The target was a nitroreductase family deazaflavin-dependent oxidoreductase from a Chloroflexota bacterium, possibly just one domain of it. Its site combined a helical surface rich in aromatic and aliphatic side chains with neighboring strands, loops and a few charged residues.

Target sequence: MTGKNIPRKIPGFAKALMRFQAFLLRRNWMGALGEELMVITVTGQKTGRTYSTPVGYLRDGNTIVALSTHGGSHWYHNALAAGQAKLEIKGQAVNARAEAITDEAERRRIFELYKRERAKNFARLFGVPVDAPAEALEQALALRVFVRFTPQGE

Starting sequence of the 65-residue minibinder: MSEADKKEFKKLLKEWVAEYLKMDLTDEQRAKGQEIMAKLNQDGLTGDDLMALGEEFMYFIADHN

Structure prediction before any mutation:
Amino acid sequence: MTGKNIPRKIPGFAKALMRFQAFLLRRNWMGALGEELMVITVTGQKTGRTYSTPVGYLRDGNTIVALSTHGGSHWYHNALAAGQAKLEIKGQAVNARAEAITDEAERRRIFELYKRERAKNFARLFGVPVDAPAEALEQALALRVFVRFTPQGE
Amino acid sequence: MSEADKKEFKKLLKEWVAEYLKMDLTDEQRAKGQEIMAKLNQDGLTGDDLMALGEEFMYFIADHN
């Protein structure tokens, strides 16, 4: 194994990101960007080492949803293997249970939430425009996996 | 965007890019951070220029994790 770089723990990065996003939120400029990031920290199941990385997210009630390309992301695999992850959202850290969203009706509902809440960034997330033909939208949905994070505590 | 807001926007975005550049990055990630930082150091940036740079970096980060 040589030449492969992956993100490492990023405490200063997370603080700077949260300060920048907080500034945008206070001025109502966050909508212009079309994306909001959290920082997820997961523990490798074999090594016990922590790994932190920025991840785009969407709120769904009191849970948090994120997507990954069909099973490729390290954060996705590690979060699901552990059944949990630490999330830093808007400067606050929470531990959350992690579950794959496999129910088709829920997957479609979440897809519709992305269409509304992330319209500007939808094409980057799904590989087709938000107004693509129905067949293309169905194919795009089929190629994505979602994880639901449910905050623990309270 | 007021002049005070442009100053704060630029300051915070530069701080974020600087922290990113301290990480163990791929060549592509490092090049992007350096590109954004270089653009942020130019004179005469408008509020629209700053917003576009923030958007560019935010999307890059979201796509490269």

Every structure and binding effect here came from a model, and none from an experiment. Each variant was built on the baseline, the best design up to that point, and compared with it.

## Variant 1: M1Y and E55D

Binder Met1 rested on target Trp29, while Glu55, in the binder's third helix, touched target Leu33 and formed a salt bridge with Lys120. With M1Y and E55D, predicted affinity was lower. Tyr1 kept Trp29 and Asp55 kept Leu33, but the salt bridge disappeared, as did two binder hydrogen bonds to the target backbone.

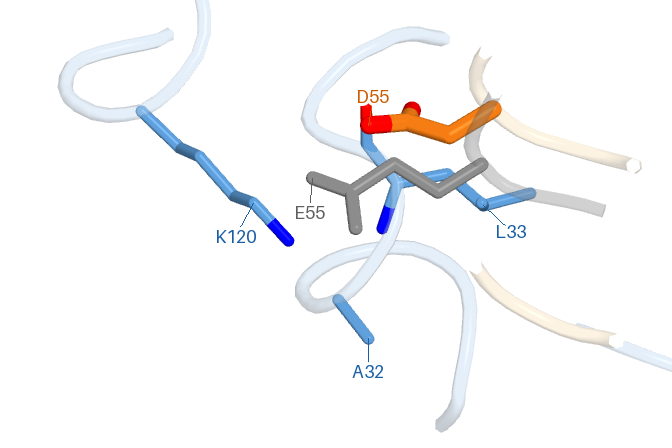
E55D near target Leu33 and Lys120, with the old side chain gray, the new one orange and target residues blue. The close-ups each come from a single predicted structure, whose polar contacts are dashed; the text counts only contacts that most of the models share.

## Variant 2: E55D

E55D alone shortened the acid that had reached target Leu33 and Lys120. It was predicted to weaken binding. Asp55 turned to the target's Gly34 backbone and Arg124, while binder Asp63 lost its own salt bridge to that arginine. The shorter acid may simply have taken a neighbor's partner.

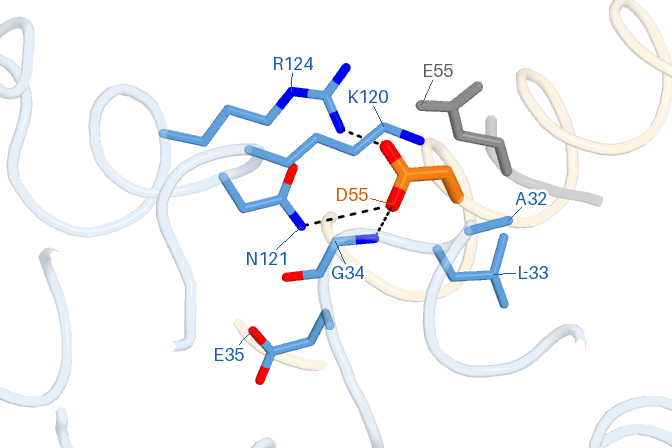
E55D with target Leu33, Gly34, Lys120 and Arg124.

## Variant 3: Y20I and E55P

Y20I replaced a first-helix tyrosine lying against target Phe13, and E55P replaced the glutamate beside Leu33 and Lys120. The pair came out far behind in the prediction. Both new residues kept the nonpolar contacts, but the salt bridge went. Proline lacks a backbone hydrogen-bond donor and may have disturbed the helix, though neither change was tested alone.

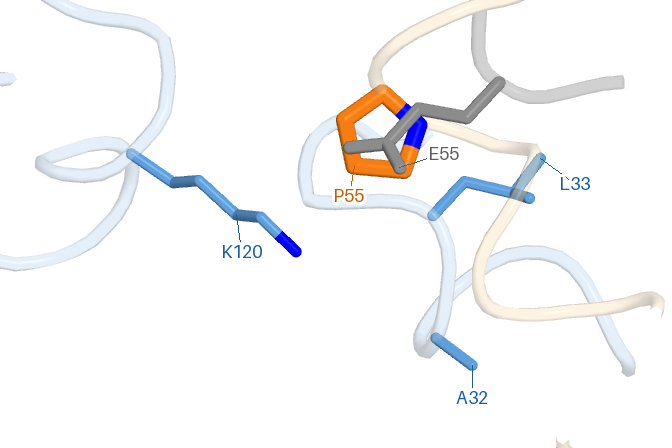
E55P with target Ala32, Leu33 and Lys120.

## Variant 4: D24E and Y59F

Binder Asp24 sat in a loop with no lasting target contact, whereas third-helix Tyr59 touched target Leu33, Glu35, Asn121 and Arg124 and hydrogen-bonded to the Leu33 backbone. D24E with Y59F left predicted affinity about the same. Glu24 stayed free, Phe59 retained only Asn121 and Arg124, and Glu55 lost its salt bridge. Neither that bridge nor the hydrogen bond seemed essential.

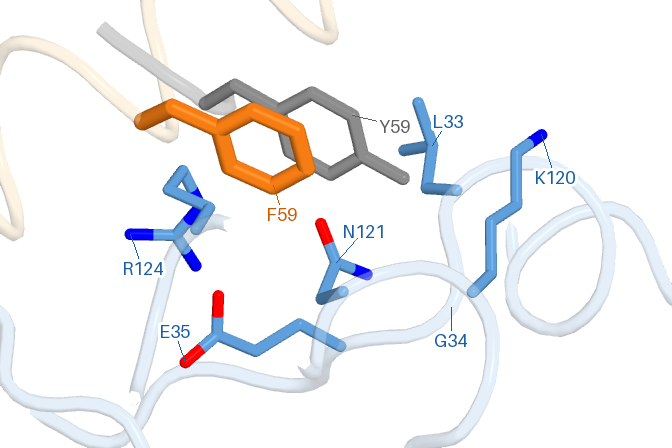
Y59F with target Leu33, Glu35, Asn121 and Arg124.

## Variant 5: L13W and W16H

L13W and W16H both altered the binder's first helix, where Leu13 met target Phe20 and Trp16 lay among Phe13, Ala16, Leu17, Phe20 and Leu37. Together they were expected to hurt. Trp13 still touched Phe20, but His16 reached neither Phe20 nor Leu37. A smaller, more polar ring probably suited this oily patch poorly, although the added bulk at position 13 could also have mattered.

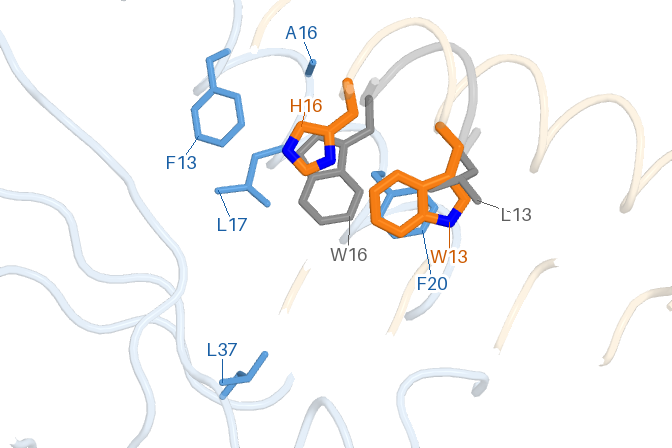
W16H and L13W with target Phe13, Ala16, Leu17, Phe20 and Leu37.

## Variant 6: N65V

N65V changed the binder's last residue, which hydrogen-bonded to the backbone of target Pro54. The variant came out level in the prediction. Val65 lay against Pro54 and used its backbone to bond with Tyr51 and Thr53, apparently an even exchange.

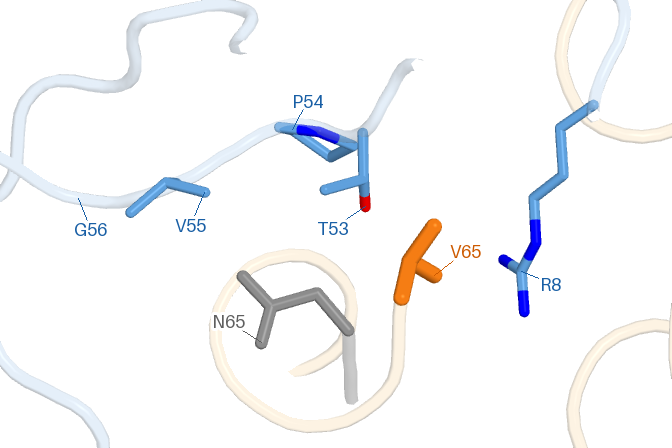
N65V with target Thr53, Pro54 and Val55.

## Variant 7: M1F and E55D

M1F replaced the methionine on target Trp29, and E55D again shortened the acid contacting Leu33 and Lys120. This variant came out behind in the prediction. Phe1 stayed on Trp29, and Asp55 once more took Arg124 from binder Asp63. Since E55D alone had also fallen behind, it could account for the result.

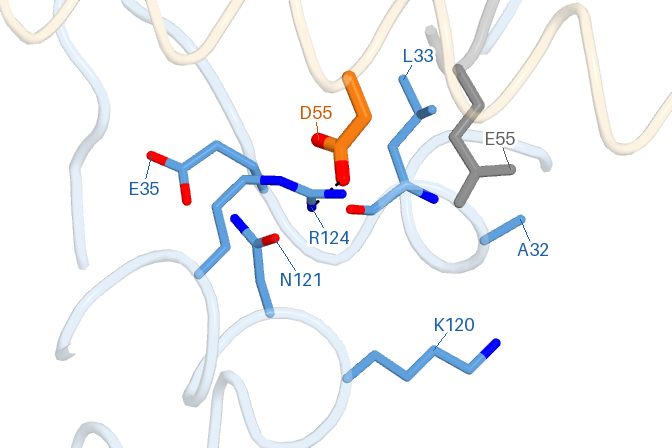
E55D with target Leu33, Lys120 and Arg124.

## Variant 8: E8D

Glu8, in the binder's first helix, lay against target Phe23. E8D made no appreciable difference to predicted affinity. Asp8 kept that contact, suggesting that the extra methylene contributed little.

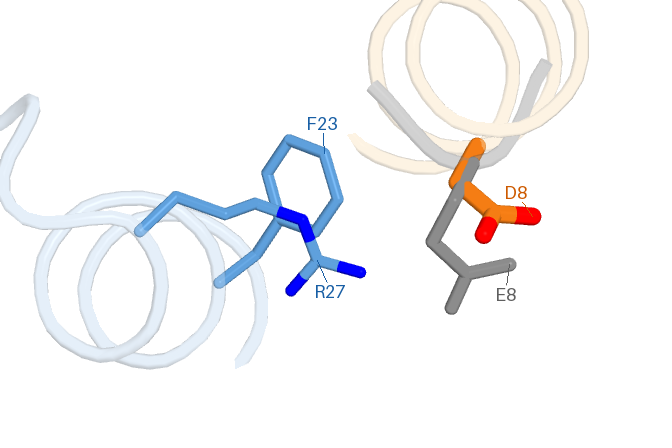
E8D with target Phe23 and Arg27.

## Variant 9: L13R

L13R put arginine in place of the binder leucine touching target Phe20. Predicted affinity was far lower. The model could not place this binder reliably, so its contacts were unknown. A charge forced against a hydrophobic surface, with no partner to replace surrounding water, was a plausible cause.

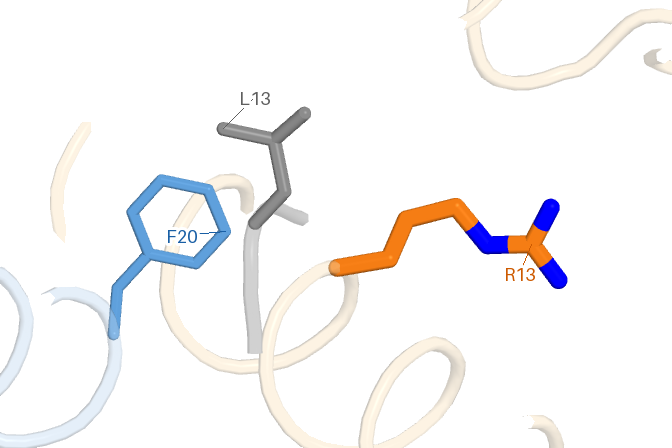
L13R beside target Phe20, with the variant laid onto the earlier design's pose.

## Variant 10: I61F

Ile61, in the binder's third helix, touched both target Phe13 and Pro54. I61F was predicted to weaken binding. Phe61 kept both partners, while binder Met58 lost target Gln21. The ring may have been too bulky, but the contacts gave no clear explanation.

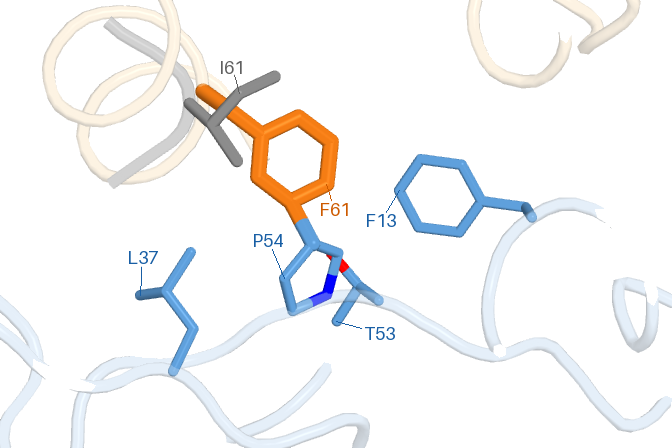
I61F with target Phe13, Leu37 and Pro54.

## Variant 11: W16K

W16K replaced the binder tryptophan that spanned target Phe13, Ala16, Leu17, Phe20 and Leu37. It was expected to hurt badly. Lys16 reached only Ala16 and Phe20. A thin, charged chain presumably could not cover this nonpolar surface as a flat ring did.

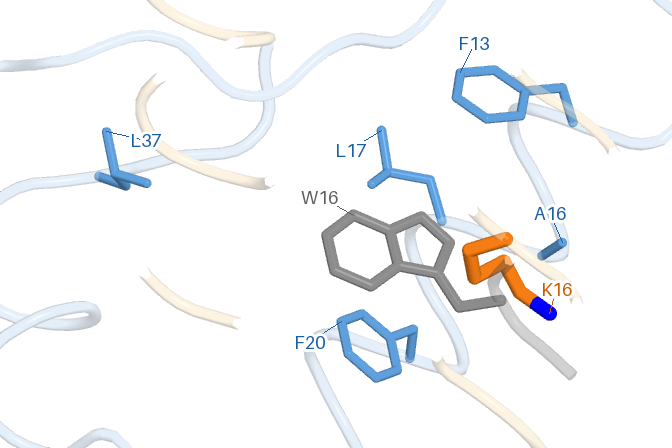
W16K with target Phe13, Ala16, Leu17, Phe20 and Leu37.

## Variant 12: D5F

First-helix Asp5 formed a salt bridge with target Arg27 and touched Trp29. D5F came out ahead in the prediction and became the baseline. Phe5 nestled against Phe23, Arg27 and Trp29, so aromatic packing may have made up for the lost charge pair in this setting. Elsewhere, binder Glu8 paired with target Arg26 and Tyr59 bonded to Glu36, while Glu55 let go of Lys120.

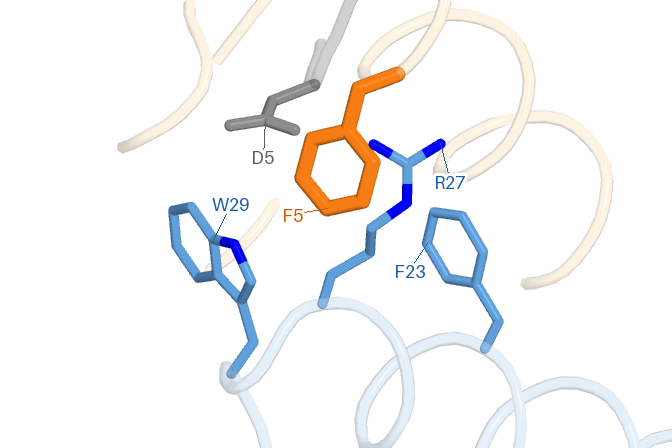
D5F with target Phe23, Arg27 and Trp29.

## Variant 13: Y20L and E55F

Y20L and E55F replaced the binder residues touching target Phe13 and Leu33, respectively. The combination was predicted to weaken binding sharply. Leu20 added target Ile6, and Phe55 spread across Ala32, Leu33, Glu36 and Leu37. However, the binder shifted, and three of its residues left target Trp29. The new contacts seemed to come at the expense of the established fit.

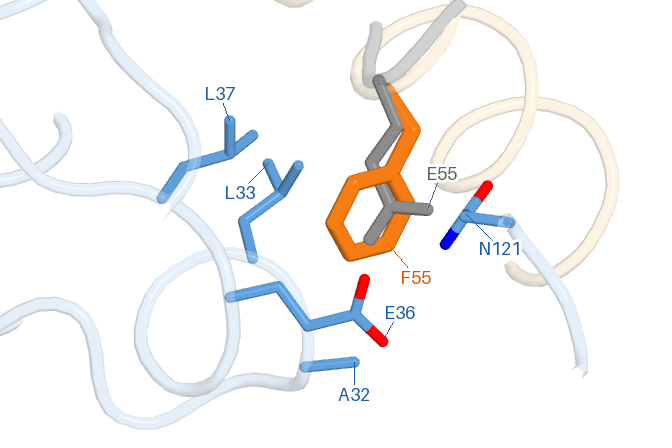
E55F with target Ala32, Leu33, Glu36 and Leu37, the old binder laid onto the new pose.

## Variant 14: W16F and M23Q

Binder Trp16 now touched target Phe13, Ala16, Leu17, Phe20 and Pro54, and loop residue Met23 touched Ile10 and Phe13. With W16F and M23Q, predicted affinity was higher, and both were carried forward. Phe16 kept every partner except Pro54, Gln23 kept Phe13, and binder Met58 gained target Leu17. A compact, fully nonpolar ring may have fitted more snugly, but the credit could not be divided between the changes.

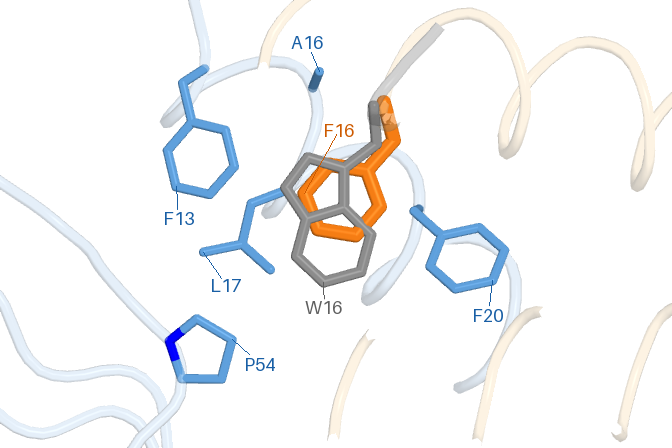
W16F with target Phe13, Ala16, Leu17, Phe20 and Pro54.

## Variant 15: K22W and E55I

K22W replaced a first-helix lysine with no persistent target contact, and E55I replaced the glutamate on target Leu33. The pair was expected to hurt. Trp22 found target Arg8, but Ile55 had no stable partner. Losing the Leu33 contact may have contributed, though neither change was isolated.

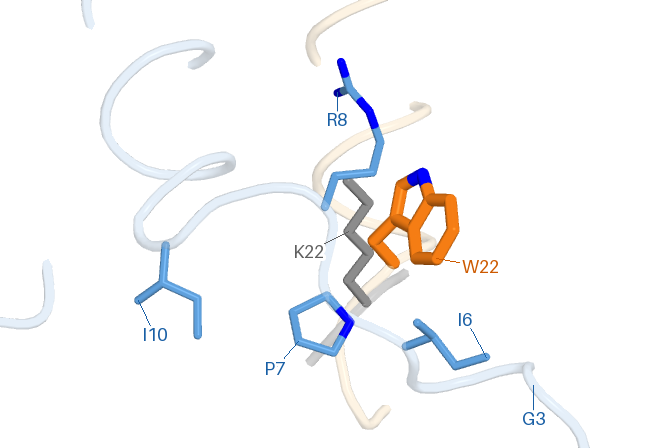
K22W with target Ile6, Pro7, Arg8 and Ile10.

## Variant 16: Y59F

Y59F removed the hydroxyl from a binder tyrosine that now hydrogen-bonded to target Glu36 and touched Leu33, Leu37 and Arg124. Predicted affinity was essentially unchanged, and the baseline stayed. Phe59 touched all four residues without the hydrogen bond, suggesting that the ring did most of the work.

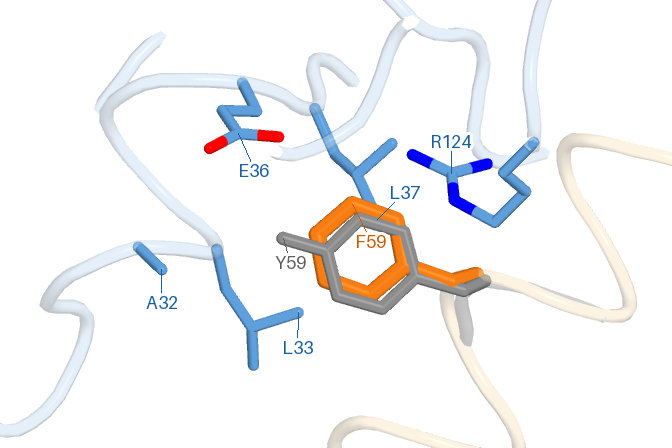
Y59F with target Leu33, Glu36, Leu37 and Arg124.

## Variant 17: F5D and Y59F

F5D restored aspartate where binder Phe5 met target Phe23, Arg27 and Trp29, and Y59F again removed the hydroxyl bonded to Glu36. Together they were predicted to strengthen binding, and both were kept. Asp5 regained its Arg27 salt bridge, Phe59 touched Leu33, Glu36 and Leu37, and binder Ala62 gained Leu37. Y59F alone had been neutral, which pointed to F5D or to the combination. Because the opposite change had come out ahead earlier, the preference at position 5 apparently depended on the rest of the binder.

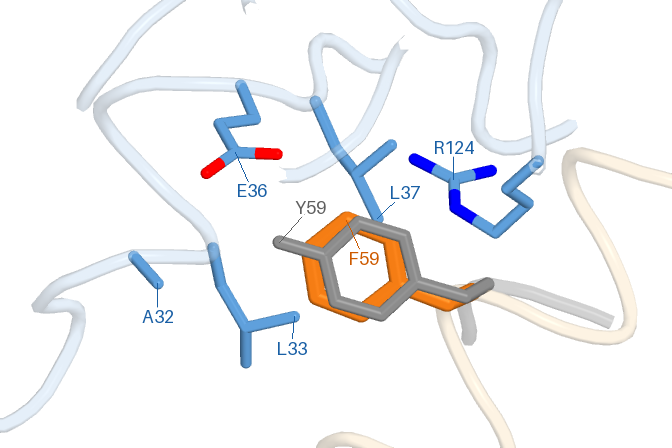
Y59F with target Leu33, Glu36, Leu37 and Arg124.

## The final design and what the predictions favored

Variant 17 was the best overall, far ahead of the start in the prediction and with a confidently modelled interface. It differed from the start by W16F, M23Q and Y59F.

Final sequence: MSEADKKEFKKLLKEFVAEYLKQDLTDEQRAKGQEIMAKLNQDGLTGDDLMALGEEFMFFIADHN

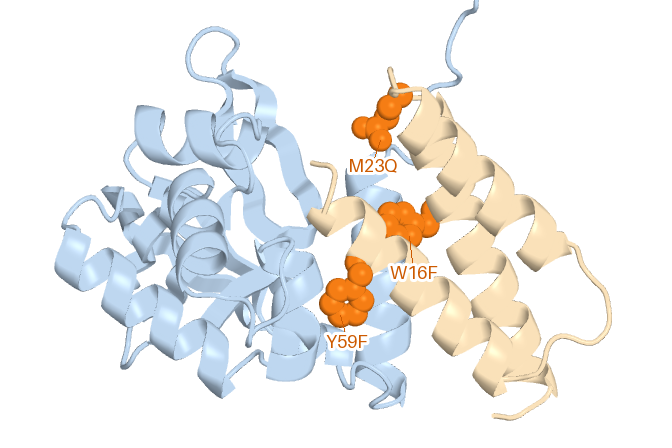
The whole final complex, with the target pale blue, the binder pale orange and the side chains that differ from the start as orange spheres.

The predictions favored a hydrophobic first-helix face, with binder Phe9, Leu12, Leu13 and Phe16 covering the target helix from Phe13 to Leu24. Position 16 did best with a nonpolar aromatic ring and position 13 with leucine, and a positive charge at either was very costly.

On the third helix, they favored tyrosine or phenylalanine at 59, near target Leu33 and Leu37, and isoleucine over phenylalanine at 61. Every variant replacing Glu55 or Tyr20 fell behind, although only E55D was tested alone.

The edges were more forgiving. Position 5 accepted either an acid or an aromatic ring beside target Arg27 and Trp29, and positions 8 and 65 tolerated the changes tried. Overall, the predictions favored a close nonpolar fit and disfavored charges within it, or extra contacts that came with a displaced binder.